Biochemist: The target is a bacterial GYD domain-containing protein: MKVVTIGSYSQAGLAALADATYEQRRAAMDELYSACGGKIIDYFFCDGDADFIAIAEVPSREVNKGMLNNALATGATVNLRSWYEIDLSAVTESQRKARDTFKPITE

The starting minibinder is: SREGVDLLRELGFDVPEEEADEIERKAQRVVERQRAKGRSEEDVRAILKAVAEFMMPGVKRRAQ

Computed backbone of the complex, before any changes:
């Protein structure tokens, strides 16, 4: 399943980042996701409300949550948040069912 | 042999002896995979350092 994860570095994480190249950081991220049965689709640093965005495939929400909890436990990253892909057709099917349950009696 | 643990200690990390076997398995997986991709030893060490800093909560950098 596809997942987007947004996160930031702590003060200690920023200090540890100082000598890194993007290629070294990407390779480390590739090792993490590969070890958990996933893969990185894209990974980049940004200057917004977060320091990085990772777009990946993971086997499950539980695997991704375990990876995030492990990363948070290092103290090097903070504010990790994930958005999981959802099946739009399944969503709209349920929406139509809810809508149609309360159809006006005049119909 | 604990090449991965030896590298982590050389890189300035404190690796507790009671966790050394588990940390070795994780570290050696990274080292072997990156060498197989043809990475330089300098890059292998930098990648292992990044894994330890951001992904191994039981391994902490020693005070300098």
């Amino acid at each position: 399943m596809k997942v987007v994860t947004i996160g930031s570095y702590s003060q200690a994480g920023l200090a540890a980042l100082a000598d890194a190249t993007y290629e070294q950081r990407r390779a480390a991220m590739d090792e993490l996701y590969s070890a958990c049965g996933g893969k990185i689709i894209d990974y980049f640093f940004c200057d917004g409300d977060a320091d990085f965005i990772a777009i990946a495939e993971v086997p499950s929400r539980e695997v991704n949550k375990g990876m995030l909890n492990n990363a948070l436990a290092t103290g090097a990253t903070v504010n990790l948040r994930s958005w999981y892909e959802i099946d739009l057709s399944a969503v709209t099917e349920s929406q139509r069912k809810a809508r149609d349950t309360f159809k006006p009696i005049t119909e | 042999s604990r090449e991965g643990v030896d590298l982590l200690r050389e890189l300035g990390f404190d690796v507790p002896e009671e966790e050394a076997d588990e940390i070795e398995r994780k570290a050696q997986r990274v080292v072997e995979r990156q060498r197989a991709k043809g990475r330089s030893e300098e890059d292998v060490r930098a990648i292992l350092k990044a894994v330890a800093e951001f992904m191994m909560p039981g391994v902490k950098r020693r005070a300098q």

All structures and binding outcomes here are computed rather than measured.

How does M56→S alter the way the binder recognises the target?

Structural biologist: Predicted recognition worsens. The binder's M56, in a loop, only grazes target T74, yet serine leaves no reliable pose. So faint a contact doesn't explain the loss.

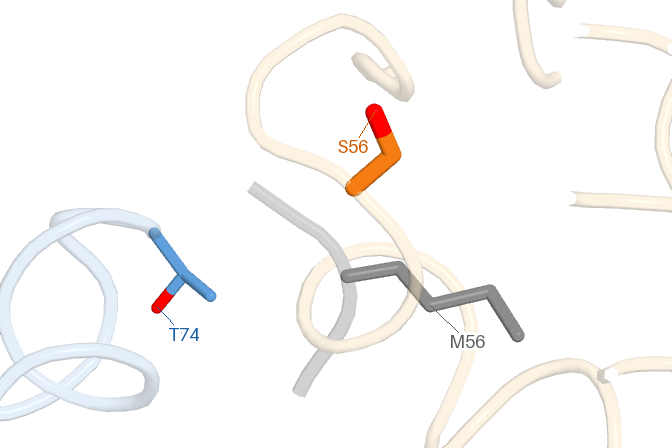
M56→S near target T74, with the variant overlaid on the earlier pose, the old side chain gray, the new one orange and the target blue. Each close-up shows one of several predicted models, with close polar atoms joined by dashes; a bond that most other predictions lack is treated as absent in the text.

Biochemist: Does M55→G weaken or strengthen binding?

Structural biologist: It strengthens predicted binding, and this becomes the working design. Methionine, on helix 3, lies against target A28, M29 and L32. Glycine gives that up but keeps the backbone hydrogen bond to target N70. Binder F54 trades target G13 for T77, and binder E53 leaves target A16. Removing bulk may let the helix settle better.

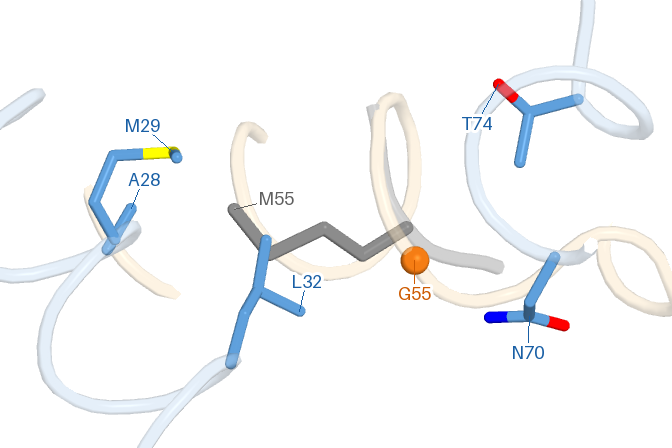
M55→G with target A28, M29, L32, N70 and T74.

Biochemist: Up, down or flat: where does R29→S/V30→F/F54→E/P57→V take binding?

Structural biologist: Sharply down in the prediction, with no dependable pose. Binder R29 and V30 normally meet target E31, binder F54 nestles against target Y9, R25, A76 and T77, and binder P57 rests on target N70, A73 and T74. Burying a charge in place of the phenyl ring could be costly, but no single change can be blamed.

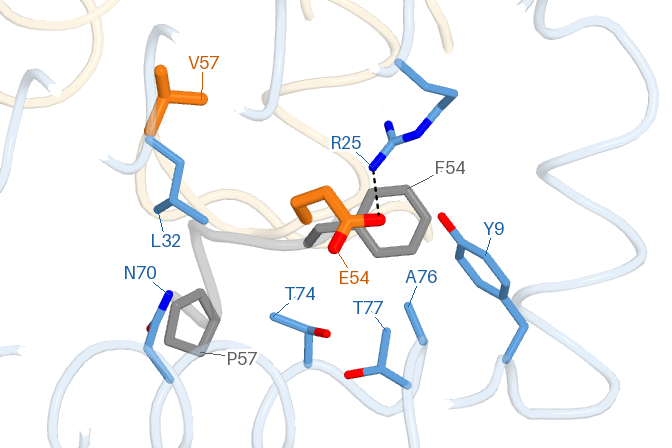
F54→E and P57→V with target residues including Y9, R25, N70 and T74.

Biochemist: Does I47→A/V51→S/E53→I/R61→Q improve binding?

Structural biologist: No, modelled binding is far worse, and the placement becomes uncertain. Binder I47 and V51 cover target A28, with I47 also reaching target Q24 and A27. Binder E53 has a backbone hydrogen bond to target T74, while binder R61 skims target A16. Shrinking two hydrophobic side chains may matter, though the four effects can't be separated.

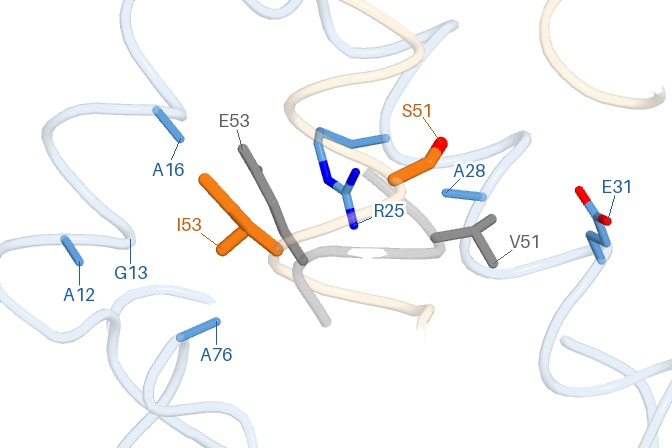
E53→I and V51→S with target residues including A16, R25, A28 and E31.

Biochemist: What does R33→M do to affinity?

Structural biologist: It reduces predicted affinity. This arginine on helix 2 forms a salt bridge with target E31 and a hydrogen bond to target S34. Methionine still touches E31 but makes neither bond, and binder R29 loses its own bridge to it. Packing alone appears insufficient here.

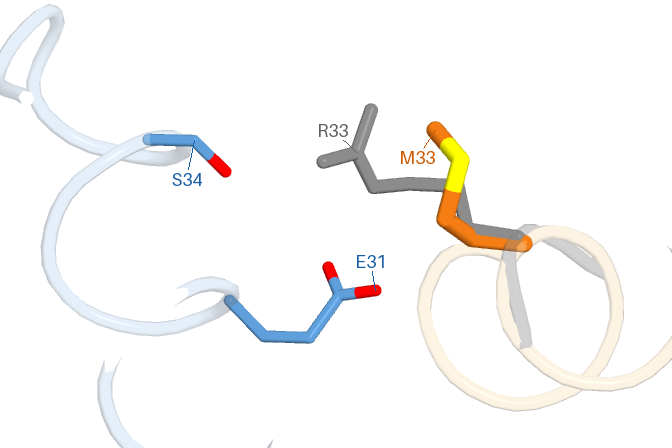
R33→M with target E31 and S34.

Biochemist: Is the A52→K variant worse at binding than the working design?

Structural biologist: Yes, it is predicted to be much worse. This helix 3 alanine just brushes target T74, and lysine yields no convincing complex. A long, charged side chain may not fit there.

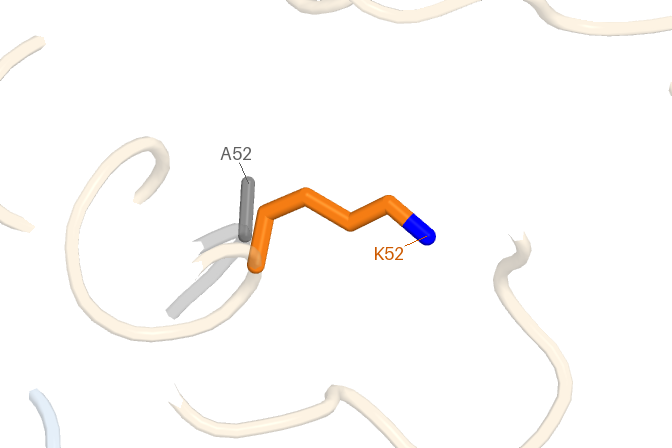
A52→K, with no target residue close enough to be drawn.

Biochemist: How does M56→Q alter recognition?

Structural biologist: Modelled recognition worsens greatly. Faint contacts with target N70 and T74 become faint ones with L32 and N70. Binder V51 and F54 pick up target E31 and L32 respectively, but binder R29 loses target E31, S34 and A35. Since serine also does worse, the hydrophobic methionine may help position the binder indirectly.

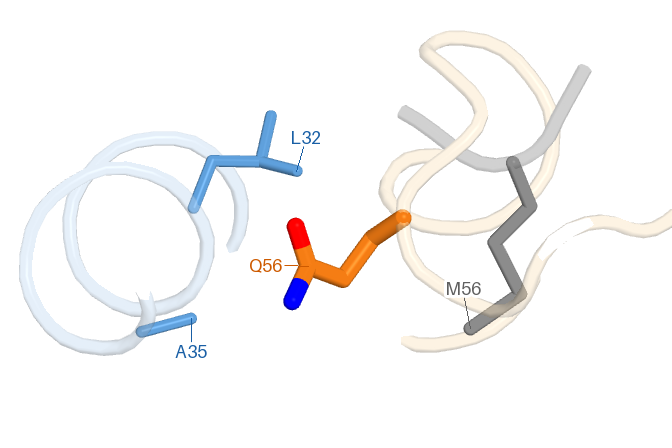
M56→Q with target L32 and A35.

Biochemist: Does V51→I weaken or strengthen binding?

Structural biologist: It weakens computed binding. Valine, on helix 3, touches target A28, and isoleucine also reaches target E31 and L32. However, binder R29 loses its hold on target E31, S34 and A35. The extra carbon may shift the fit at the expense of those contacts.

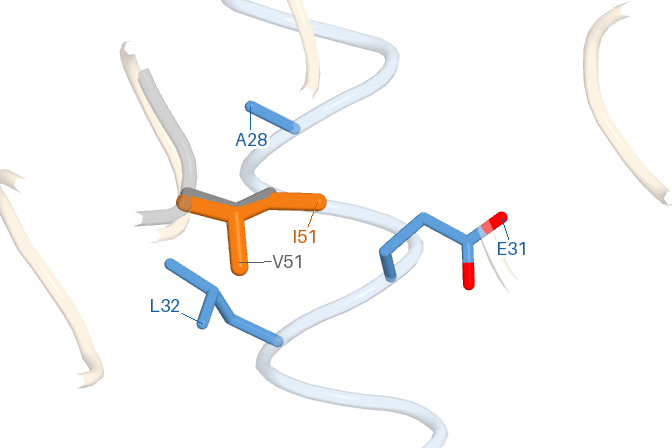
V51→I with target A28, E31 and L32.

Biochemist: Is binding up, down or flat with G55→L?

Structural biologist: Far down, the prediction says. Glycine makes a backbone hydrogen bond to target N70, whereas leucine gives no trustworthy pose. Glycine beats methionine too, suggesting that this spot suits a close backbone approach.

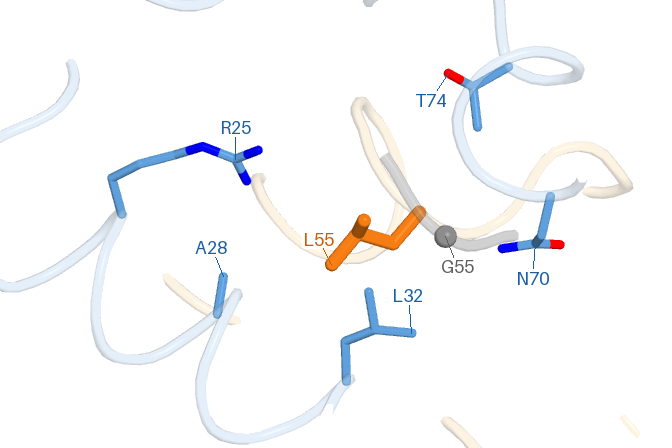
G55→L with target R25, A28, L32, N70 and T74.

Biochemist: Does R33→E improve binding?

Structural biologist: No, it makes predicted binding worse. Glutamate puts a negative charge beside target E31, and binder positions 33 and 29 both lose their salt bridges to it and their hydrogen bonds to target S34. Together with the methionine result, that points to a preference for positive charge.

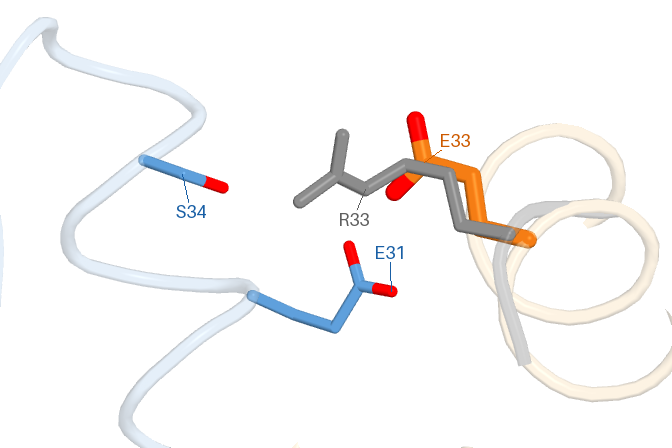
R33→E with target E31 and S34.

Biochemist: What does E53→N do to affinity?

Structural biologist: It raises expected affinity, so it joins G55 in the working design. This helix 3 position exchanges a backbone hydrogen bond to target T74 for packing against target A16. Binder K49 gains a salt bridge with target D19, and binder F54 swaps target T77 for G13 and A16. The benefit may come from that wider adjustment.

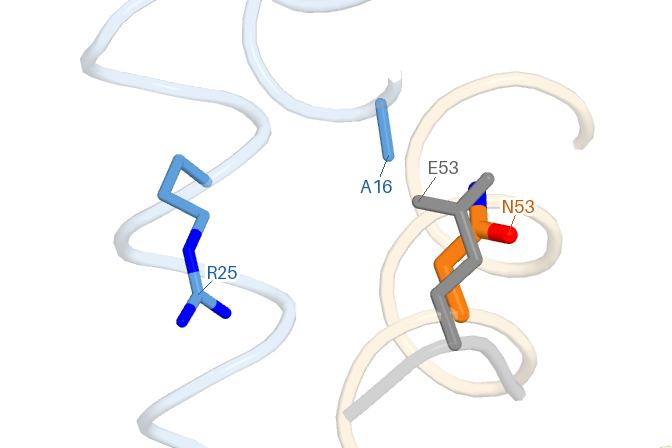
E53→N with target A16 and R25.

Biochemist: Does R29→H/A46→L/A50→F/V51→K bind worse than the working design?

Structural biologist: Yes, far worse as modelled, with no credible docking. Binder R29 normally bridges to target E31, binder A46 meets target Q24, and binder A50 and V51 lie by target A28. A lost bridge, crowding or a buried lysine could each contribute.

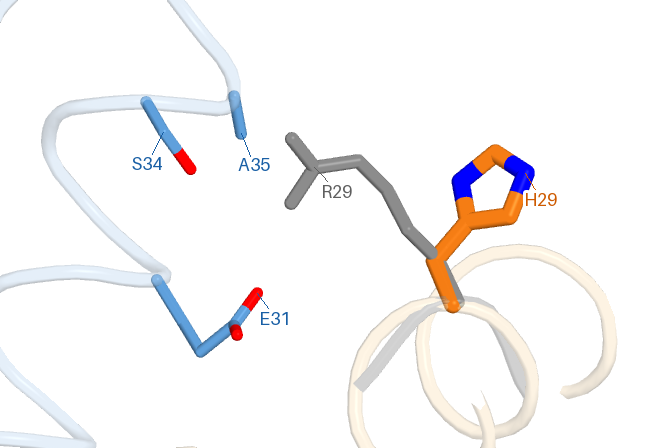
R29→H, overlaid on the earlier pose, with target E31, S34 and A35.

Biochemist: How does M56→S alter recognition in the current working design?

Structural biologist: Predicted recognition worsens sharply. Methionine still hardly reaches target T74, and serine again leaves the pose unresolved. That fits a supporting role for methionine that the target contacts don't reveal.

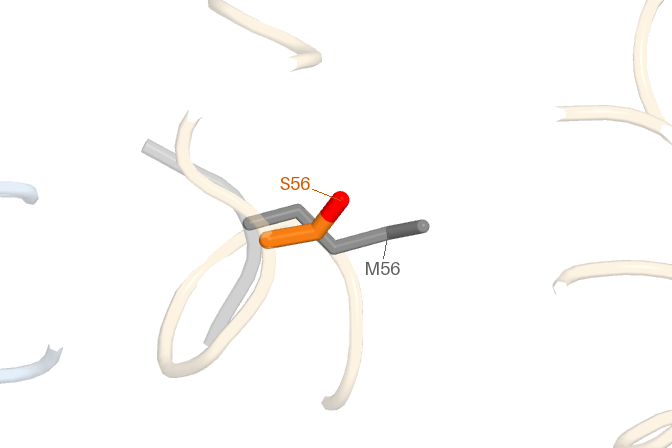
M56→S, with no target residue near enough to be drawn.

Biochemist: Does E24→Q/E32→D/A50→S/G58→A weaken or strengthen binding?

Structural biologist: It strengthens modelled binding, and all four changes enter the working design. On helix 3, binder A50 only grazes target A28, whereas serine's hydroxyl offers a polar group, and the residue hydrogen-bonds to target R25. Binder positions 24 and 32 on helix 2, and 58 in a loop, make no consistent target contact before or after. The new bond is a plausible cause, but this variant doesn't isolate it.

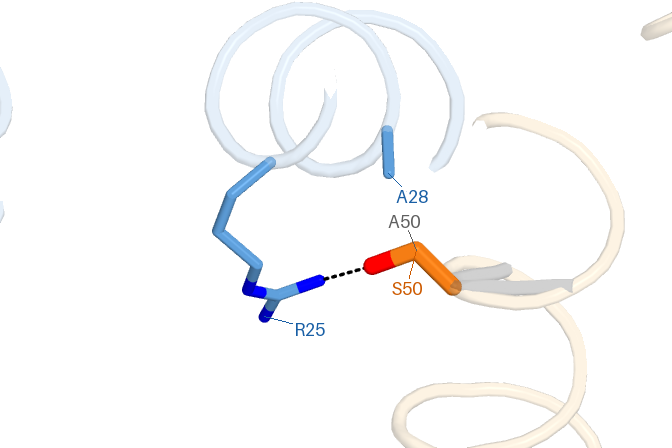
A50→S with target R25 and A28.

Biochemist: Up, down or flat: how does S50→W affect binding?

Structural biologist: Predicted binding goes down. Tryptophan spreads over target A16, L17, A20, Q24 and R25 but forfeits the hydrogen bond to R25, while binder N53 and F54 lose target A16. The large ring may displace its neighbours.

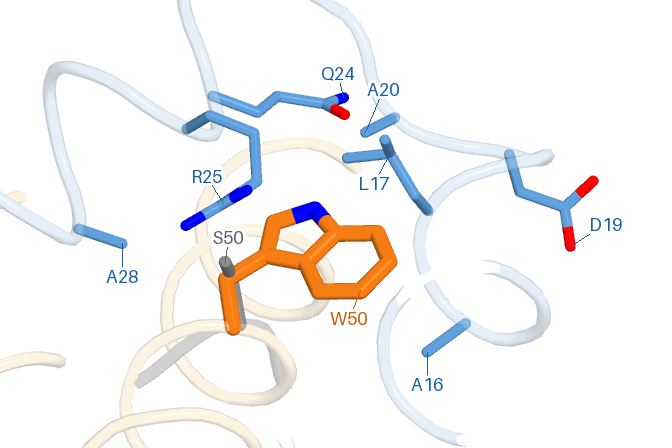
S50→W with target residues including A16, L17, A20, Q24 and R25.

Biochemist: Does N53→E improve binding?

Structural biologist: No, it's predicted to be roughly neutral, so asparagine stays. Both residues rest against target A16. Asparagine's earlier advantage apparently depends on the surrounding sequence.

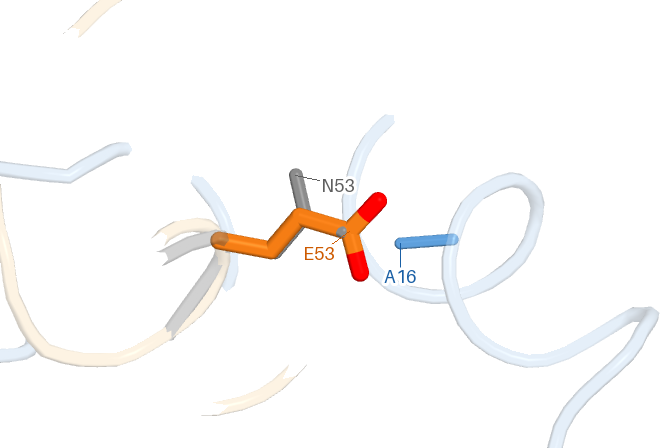
N53→E with target A16.

Biochemist: Which design comes out best overall?

Structural biologist: The one carrying E24→Q/E32→D/A50→S/E53→N/M55→G/G58→A, which has a confidently modelled interface and is predicted to bind far better than the start: SREGVDLLRELGFDVPEEEADEIQRKAQRVVDRQRAKGRSEEDVRAILKSVANFGMPAVKRRAQ

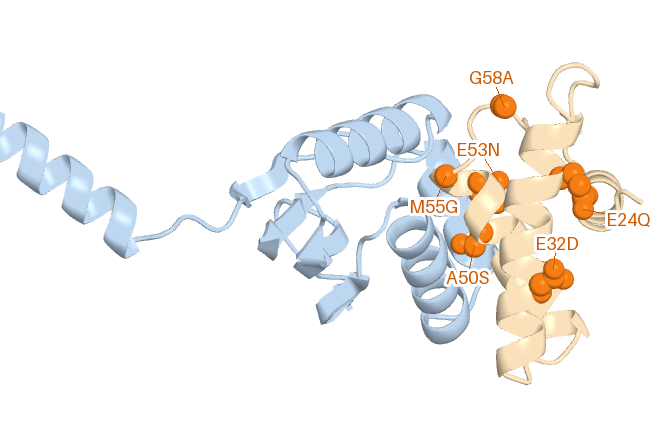
The final complex, with the target pale blue, the binder pale orange and side chains that differ from the start as orange spheres.

Biochemist: What does this target want from a binder?

Structural biologist: The predictions favor arginines at binder positions 29 and 33, bonding to target E31 and S34. They also favor a hydrophobic face, with binder I47 and V51 over target A28, binder F54 among target Y9, G13, A16, L17, R25 and A76, and binder P57 against target N70, A73 and T74. Of those four, only V51 is varied alone.

Polar contacts surround that face: binder R39, D43 and K49 pair with target E23, Q24 and D19 respectively, though none is varied. The preferred design has a small, hydrogen-bonding serine at binder position 50, glycine at 55 and methionine at 56, while 53 accepts asparagine or glutamate.

The predictions disfavor bulk at binder positions 50, 51 and 55, lysine at 52, polar replacements at 56 and loss of the positive charge at 33. Larger side chains can touch more of this target and still give a poorer predicted binder.